# Side-chain swaps in a nanobody against a SnoaL-like protein

The starting design was a nanobody modelled against a bacterial SnoaL-like domain-containing protein, with CDR3 reaching the target's strands and helices while CDR1 and CDR2 lay on its loops. All structures and binding effects here were computed, not measured, and may be mistaken.

Target: MTPTAIALSLHRALEAGRSGDELRRYFAPDAVTVEHPNLVRPTGGRLALAEMLAASVAGAGLLAGQKYDVHAAVEAGATAILRLTWTGVIARDTGPYRAGDELVAHIAQFVETADGLITSIETFDCYEPMPSS

Starting design: ELQLVESGGGLVQAGGSLTVSCAASGRTTVPDYMAWSRQAPGKERELVAGITQLLFTRYADTVKGRFTISRDNAKNTLYLQMNSLKPEDTAMYYCAASLGFGRMFFFIPIYWGQGTQVTVSG

Numbering is sequential along each chain, and residues are the binder's unless marked as the target's. Arg103 formed a salt bridge with target Asp125, Phe105 through Phe107 rested on helices, and Arg58 paired with target Asp101. Each mutant was built on and compared with the template, the best design so far.

## Tyr33 to Trp, Leu55 to Gly, Arg103 to Asp

These swaps, one per CDR, left predicted binding about the same and were not kept. Trp33 extended tyrosine's contact with target Pro96 to target Thr94 and Gly95, while position 55 had no steady partner either way. Asp103 gave up arginine's salt bridge and hydrogen bonds. Gains elsewhere, including a salt bridge from Asp32 to target Arg41, may have compensated.

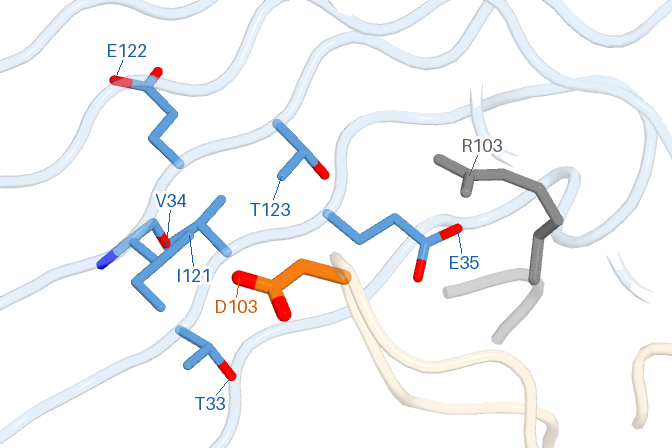
Arg103 (gray, old binder laid onto the new pose) to Asp (orange), near target Thr33, Glu35 and Thr123 (blue). Only one of the repeated predictions is pictured each time, with dashes for its possible hydrogen bonds; the text follows the consensus of the predictions, so the two can differ.

## Val30 to Ser, Asp32 to Phe, Tyr33 to Trp

With these CDR1 swaps the modelled interaction got stronger, and the mutant became the template. Where aspartate had met only target Pro42, Phe32 also reached target Val40 and Met130. Trp33 added target Gly95, and position 30 stayed off the interface. Larger aromatic faces probably suited these mostly nonpolar loops, though no swap was isolated.

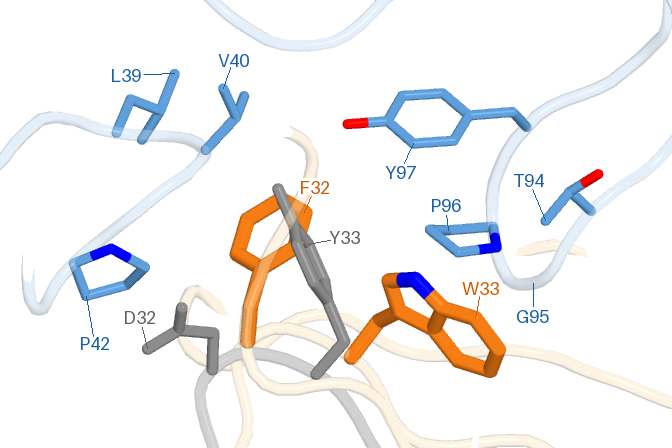
Asp32 to Phe and Tyr33 to Trp, with target Val40, Pro42, Gly95 and Pro96.

## Thr29 to Asp, Thr52 to Met, Gly102 to Ser

Predicted binding hardly moved with this trio, so the template stood. Met52 in CDR2 reached beyond threonine's partner, target Pro96, to target Tyr97 and Met130. However, Asp29 loosened a contact with target Thr43, and Arg58 lost a hydrogen bond to the target Tyr97 backbone. Ser102, like glycine, only grazed the surface.

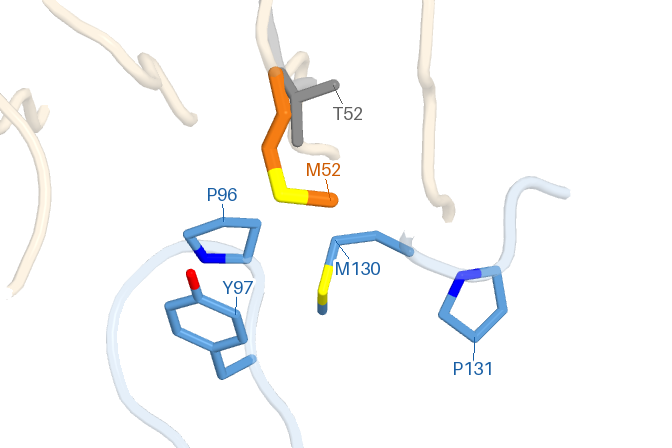
Thr52 to Met, with target Pro96, Tyr97 and Met130.

## Gly50 to Asn, Arg103 to Met, Phe105 to Asn

This combination was far less likely to bind, by the model, and was dropped. No reliable pose emerged, so its contacts were unknown. Methionine could not reproduce arginine's salt bridge to target Asp125, asparagine removed the ring lying on target Leu23 and Met52, and Asn50 added bulk near target Gly95. Any of these could have contributed.

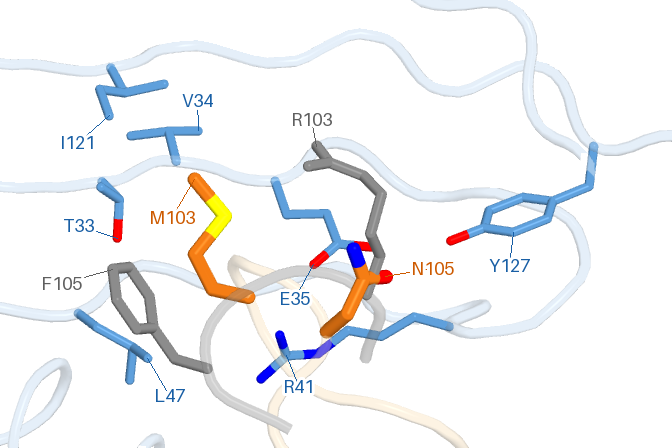
Arg103 to Met and Phe105 to Asn, laid onto the earlier design's pose, with target Thr33, Glu35 and Leu47.

## Phe101 to Ile, Arg103 to Asp, Phe105 to Thr

These CDR3 swaps weakened predicted binding, and the template stayed. Ile101 preserved phenylalanine's contacts, but Thr105 left the helix around target Ala55. Asp103 lost the salt bridge and sat near the similarly charged target Glu35. Repulsion may have mattered, although the first mutant had tolerated Asp103 alongside different swaps.

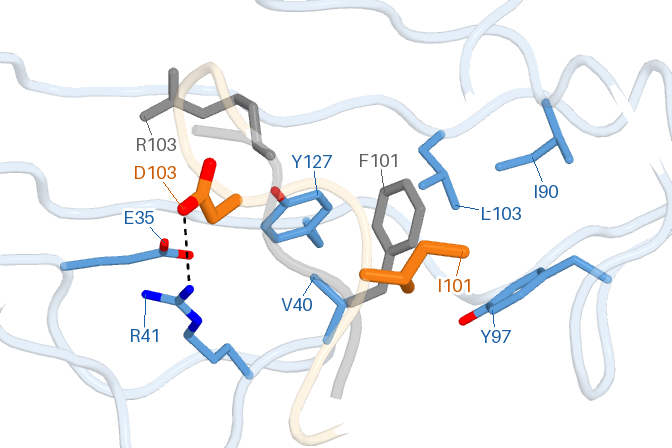
Arg103 to Asp and Phe101 to Ile, with target Glu35, Val40, Tyr97 and Leu103.

## Thr52 to Met, Gly102 to Ser

On its own, this pair left the modelled interaction essentially unchanged and was not adopted. Met52 added target Met130, and the Ser102 hydroxyl bonded to target Glu35, which glycine had only brushed. Arg58 again lost its bond to target Tyr97, and Phe105 left target Leu23, perhaps cancelling the gains.

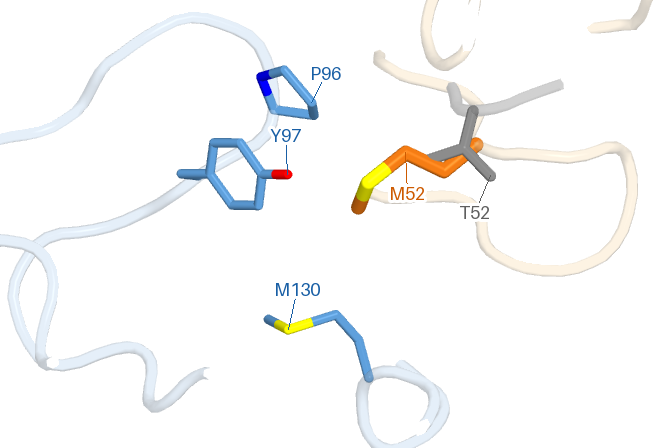
Thr52 to Met, beside target Pro96, Tyr97 and Met130.

## Phe32 to Trp, Thr52 to Met, Phe105 to Thr

Predicted binding was stronger with these swaps, and all were carried forward. Trp32 kept target Val40 and traded target Pro42 and Met130 for packing and a hydrogen bond with target Tyr97. Unlike phenylalanine, its ring offered an NH donor. Met52 and Trp33 also settled on that tyrosine, while the smaller Thr105 still covered target Met52, Ala55 and Ser56. Since the binder's Met52 had brought no net gain before, any benefit from it probably depended on its companions.

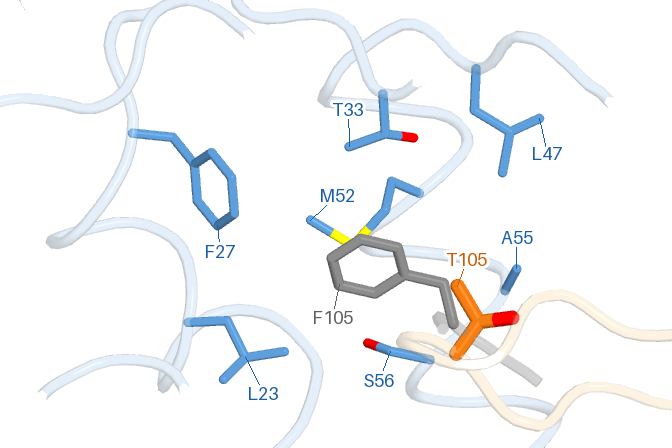
Phe105 to Thr, with target Leu23, Met52, Ala55 and Ser56.

## Trp32 to Asn, Arg103 to His, Phe107 to Leu

The modelled interaction got weaker with this set, which was discarded. Asn32 bonded to the target Val40 backbone but lost target Tyr97. His103 retained the hydrogen bond to target Tyr68 but not the salt bridge, consistent with a shorter, mostly neutral side chain. Leu107 lost phenylalanine's seat on target Ala55, Ala58 and Gly59, and Phe101 lost its backbone bond to target Val40.

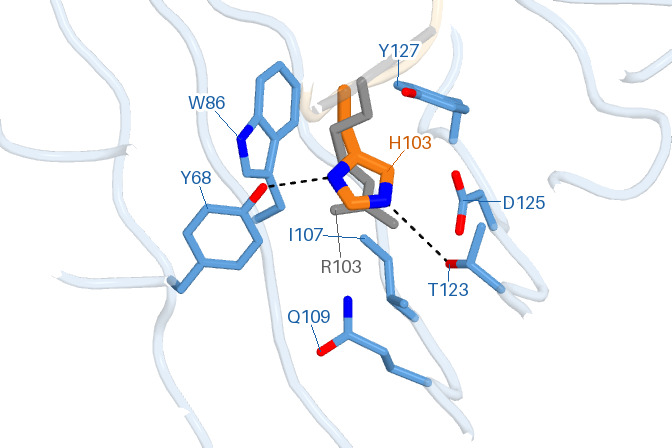
Arg103 to His, with target Tyr68, Trp86, Ile107 and Asp125.

## Trp33 to Ile, Gly100 to Ala

By the model, these swaps made binding far less likely, and the template held. There was no trustworthy pose to inspect. Isoleucine lacked the broad ring that had covered target Gly95 through Tyr97, and alanine may have restricted the CDR3 backbone near target Val40 and Arg41.

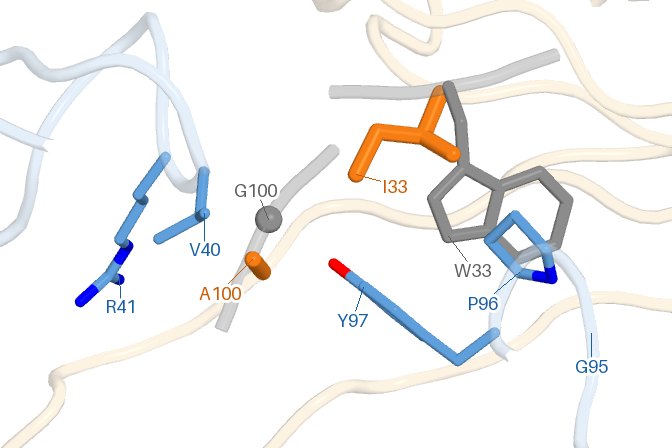
Trp33 to Ile and Gly100 to Ala, with target Val40, Arg41, Pro96 and Tyr97.

## Pro31 to Ser, Trp33 to Asn, Gln53 to Leu

This mutant had much weaker predicted binding and was set aside. Asn33 touched target Pro96 and bonded to target Tyr97 but covered less of that loop, and neighbouring Trp32 lost its contacts. Leu53 exchanged a hydrogen bond to the target Met130 backbone for packing on target Leu39, while position 31 remained marginal. The two tryptophans may have supported each other.

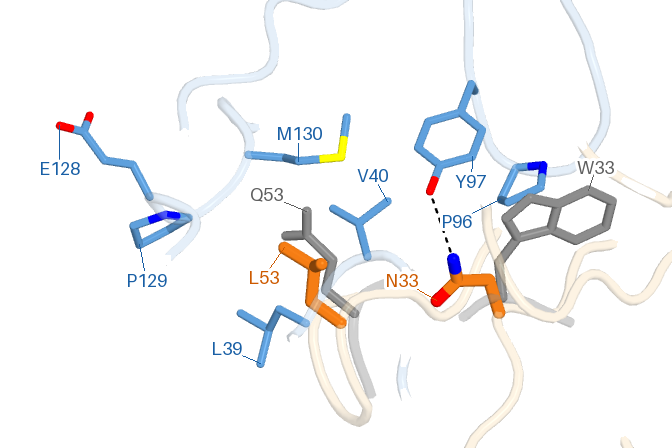
Gln53 to Leu and Trp33 to Asn, with target Leu39, Pro96, Tyr97 and Met130.

## Gln53 to Leu, Arg58 to Val, Phe106 to Ile

Together these swaps sharply lowered the modelled likelihood of binding, so none was kept. The complex could not be placed with confidence. Valine could replace neither arginine's salt bridge to target Asp101 nor its hydrogen bond to the target Pro96 backbone. That plausible cost was inseparable from losing the Gln53 amide and the Phe106 ring on target Leu62 and Leu63.

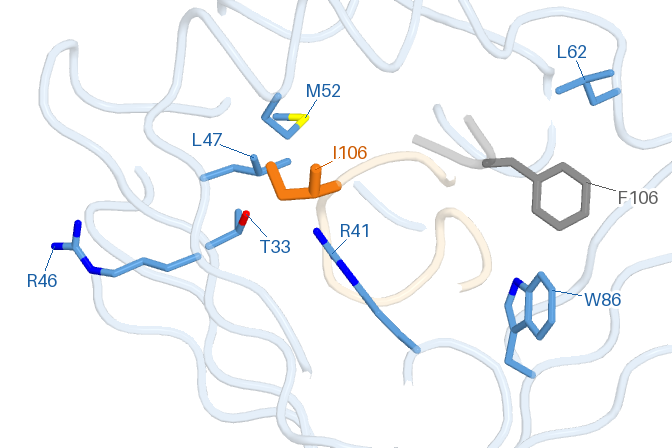
Phe106 to Ile, laid onto the earlier design's pose, with target Met52, Leu62 and Trp86.

## Gly50 to Glu, Arg103 to Gln, Ile110 to Leu

The model rated this mutant far less likely to bind, leaving the template in place. Without a dependable pose, the cause stayed uncertain. Glu50 put bulk and charge where glycine had skimmed target Pro96, and neutral Gln103 could not form a salt bridge. Ile110 had scarcely met the target.

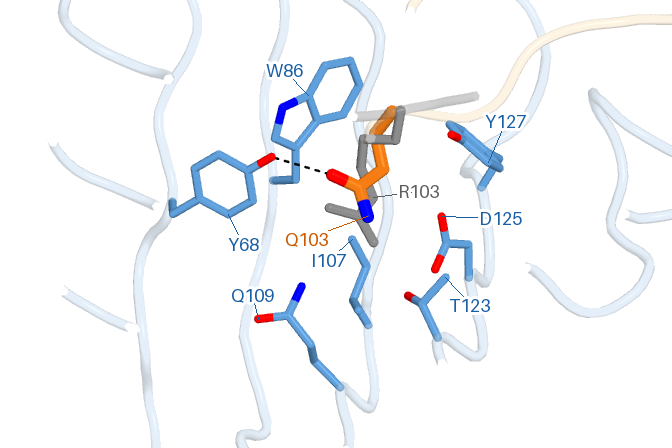
Arg103 to Gln, with target Tyr68, Trp86, Thr123 and Asp125.

## Trp32 to Asn, Phe107 to Asp

Predicted binding weakened with this pair, and neither was retained. Asn32 hydrogen-bonded to target Val40 and Tyr97 but no longer lay against the tyrosine. Asp107 kept only target Ala55 of its former helical patch. The added polar bond apparently did not repay the lost aromatic packing.

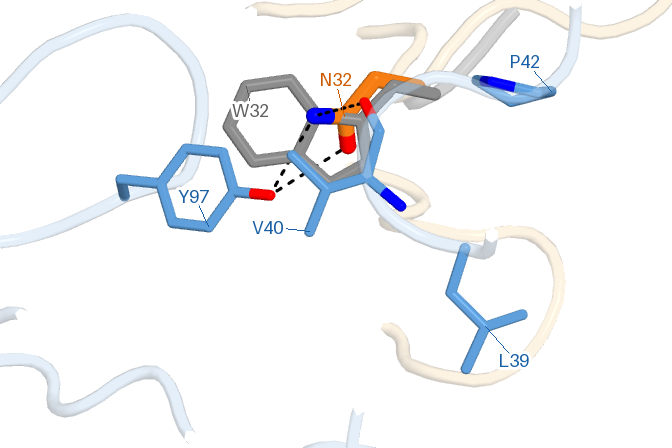
Trp32 to Asn, with target Val40, Pro42 and Tyr97.

## Arg58 to Tyr, Phe101 to Ile, Arg103 to Ile

Binding became much less likely in the model with these swaps, and they were dropped. No credible pose was found. Ile101 had preserved its contacts earlier, so suspicion fell on removing both arginines, the partners of target Asp101 and Asp125.

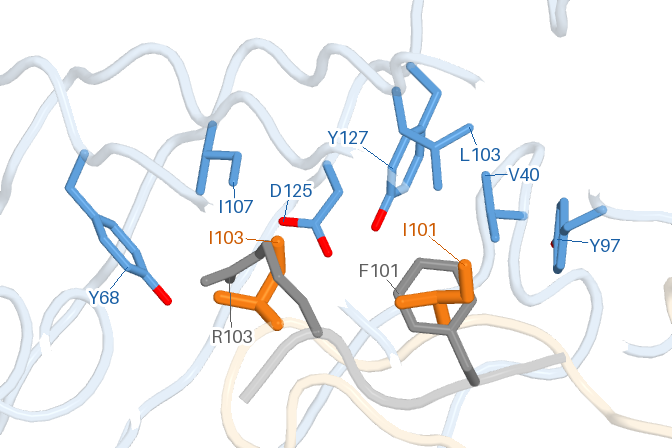
Arg103 to Ile and Phe101 to Ile, with target Val40, Tyr68, Leu103 and Asp125.

## Gly100 to Pro, Gly102 to Ala

Replacing these CDR3 glycines made the modelled interaction far weaker, so the template remained. Pro100 gained packing on target Arg41 and position 102 stayed peripheral, but Phe101, between them, lost its backbone hydrogen bond to target Val40. A stiffer loop may have been unable to align that bond.

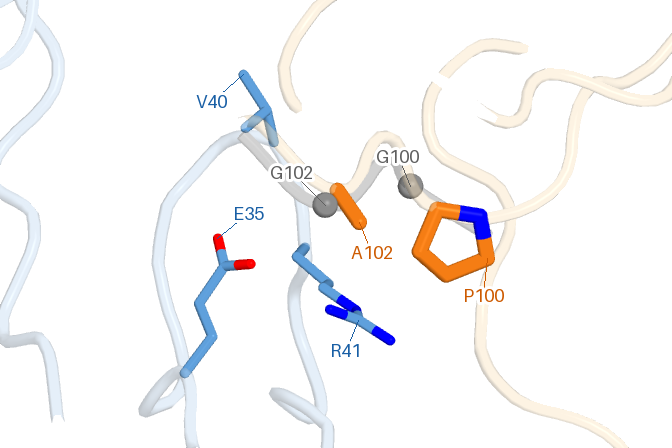
Gly100 to Pro and Gly102 to Ala, with target Glu35, Val40 and Arg41.

## Phe56 to Trp, Phe106 to Asn

These swaps strengthened predicted binding, and the mutant became the template. Trp56 in CDR2 moved from target Pro129 and Met130 to target Ser132. Asn106 shed several of phenylalanine's hydrophobic contacts but kept target Leu63, added target Gly59 and hydrogen-bonded to target Gln66. The Met104 backbone also gained a bond to target Glu35, suggesting a better-seated CDR3, though neither swap was tested alone.

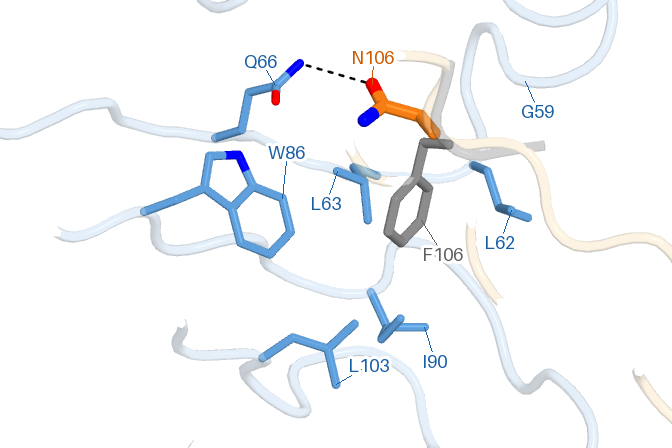
Phe106 to Asn, with target Gly59, Leu63 and Gln66.

## The final design

That last mutant was the best overall, with a confidently modelled interface and far stronger predicted binding than the start. It carried Ser30, Trp32, Trp33, Met52, Trp56, Thr105 and Asn106.

Final design: ELQLVESGGGLVQAGGSLTVSCAASGRTTSPWWMAWSRQAPGKERELVAGIMQLLWTRYADTVKGRFTISRDNAKNTLYLQMNSLKPEDTAMYYCAASLGFGRMTNFIPIYWGQGTQVTVSG

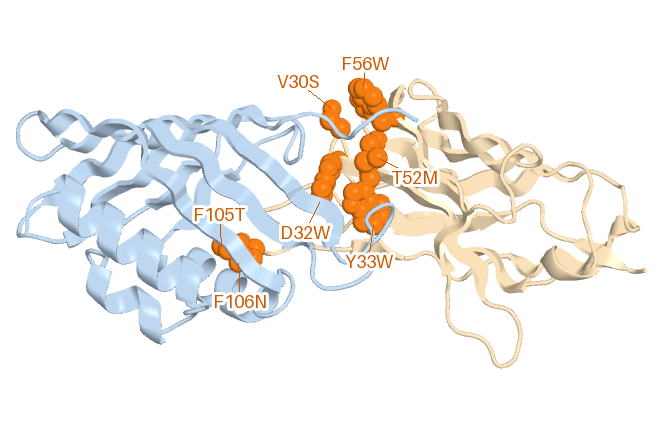
The whole final complex, with the target pale blue, the binder pale orange and side chains that differ from the start as orange spheres.

## What this target wants from a binder

Because swaps always came in groups, these preferences remained inferences. The predictions favored large aromatics at 32 and 33, against target Val40 and the target loop from Thr94 to Tyr97, with Met52 alongside. They favored keeping Arg58 opposite target Asp101 and Arg103 opposite target Asp125, although one mutant absorbed the loss of Arg103. CDR3 fared best with the backbone at 101 bonded to target Val40, Phe107 on the helix, and smaller polar residues at 105 and 106, namely threonine and asparagine.

The predictions disfavored combinations that put nonaromatic residues in place of Trp32, Trp33 or Phe107, removed Arg58, or added a side chain at Gly50 or Gly100, even though those glycines hardly touched the target.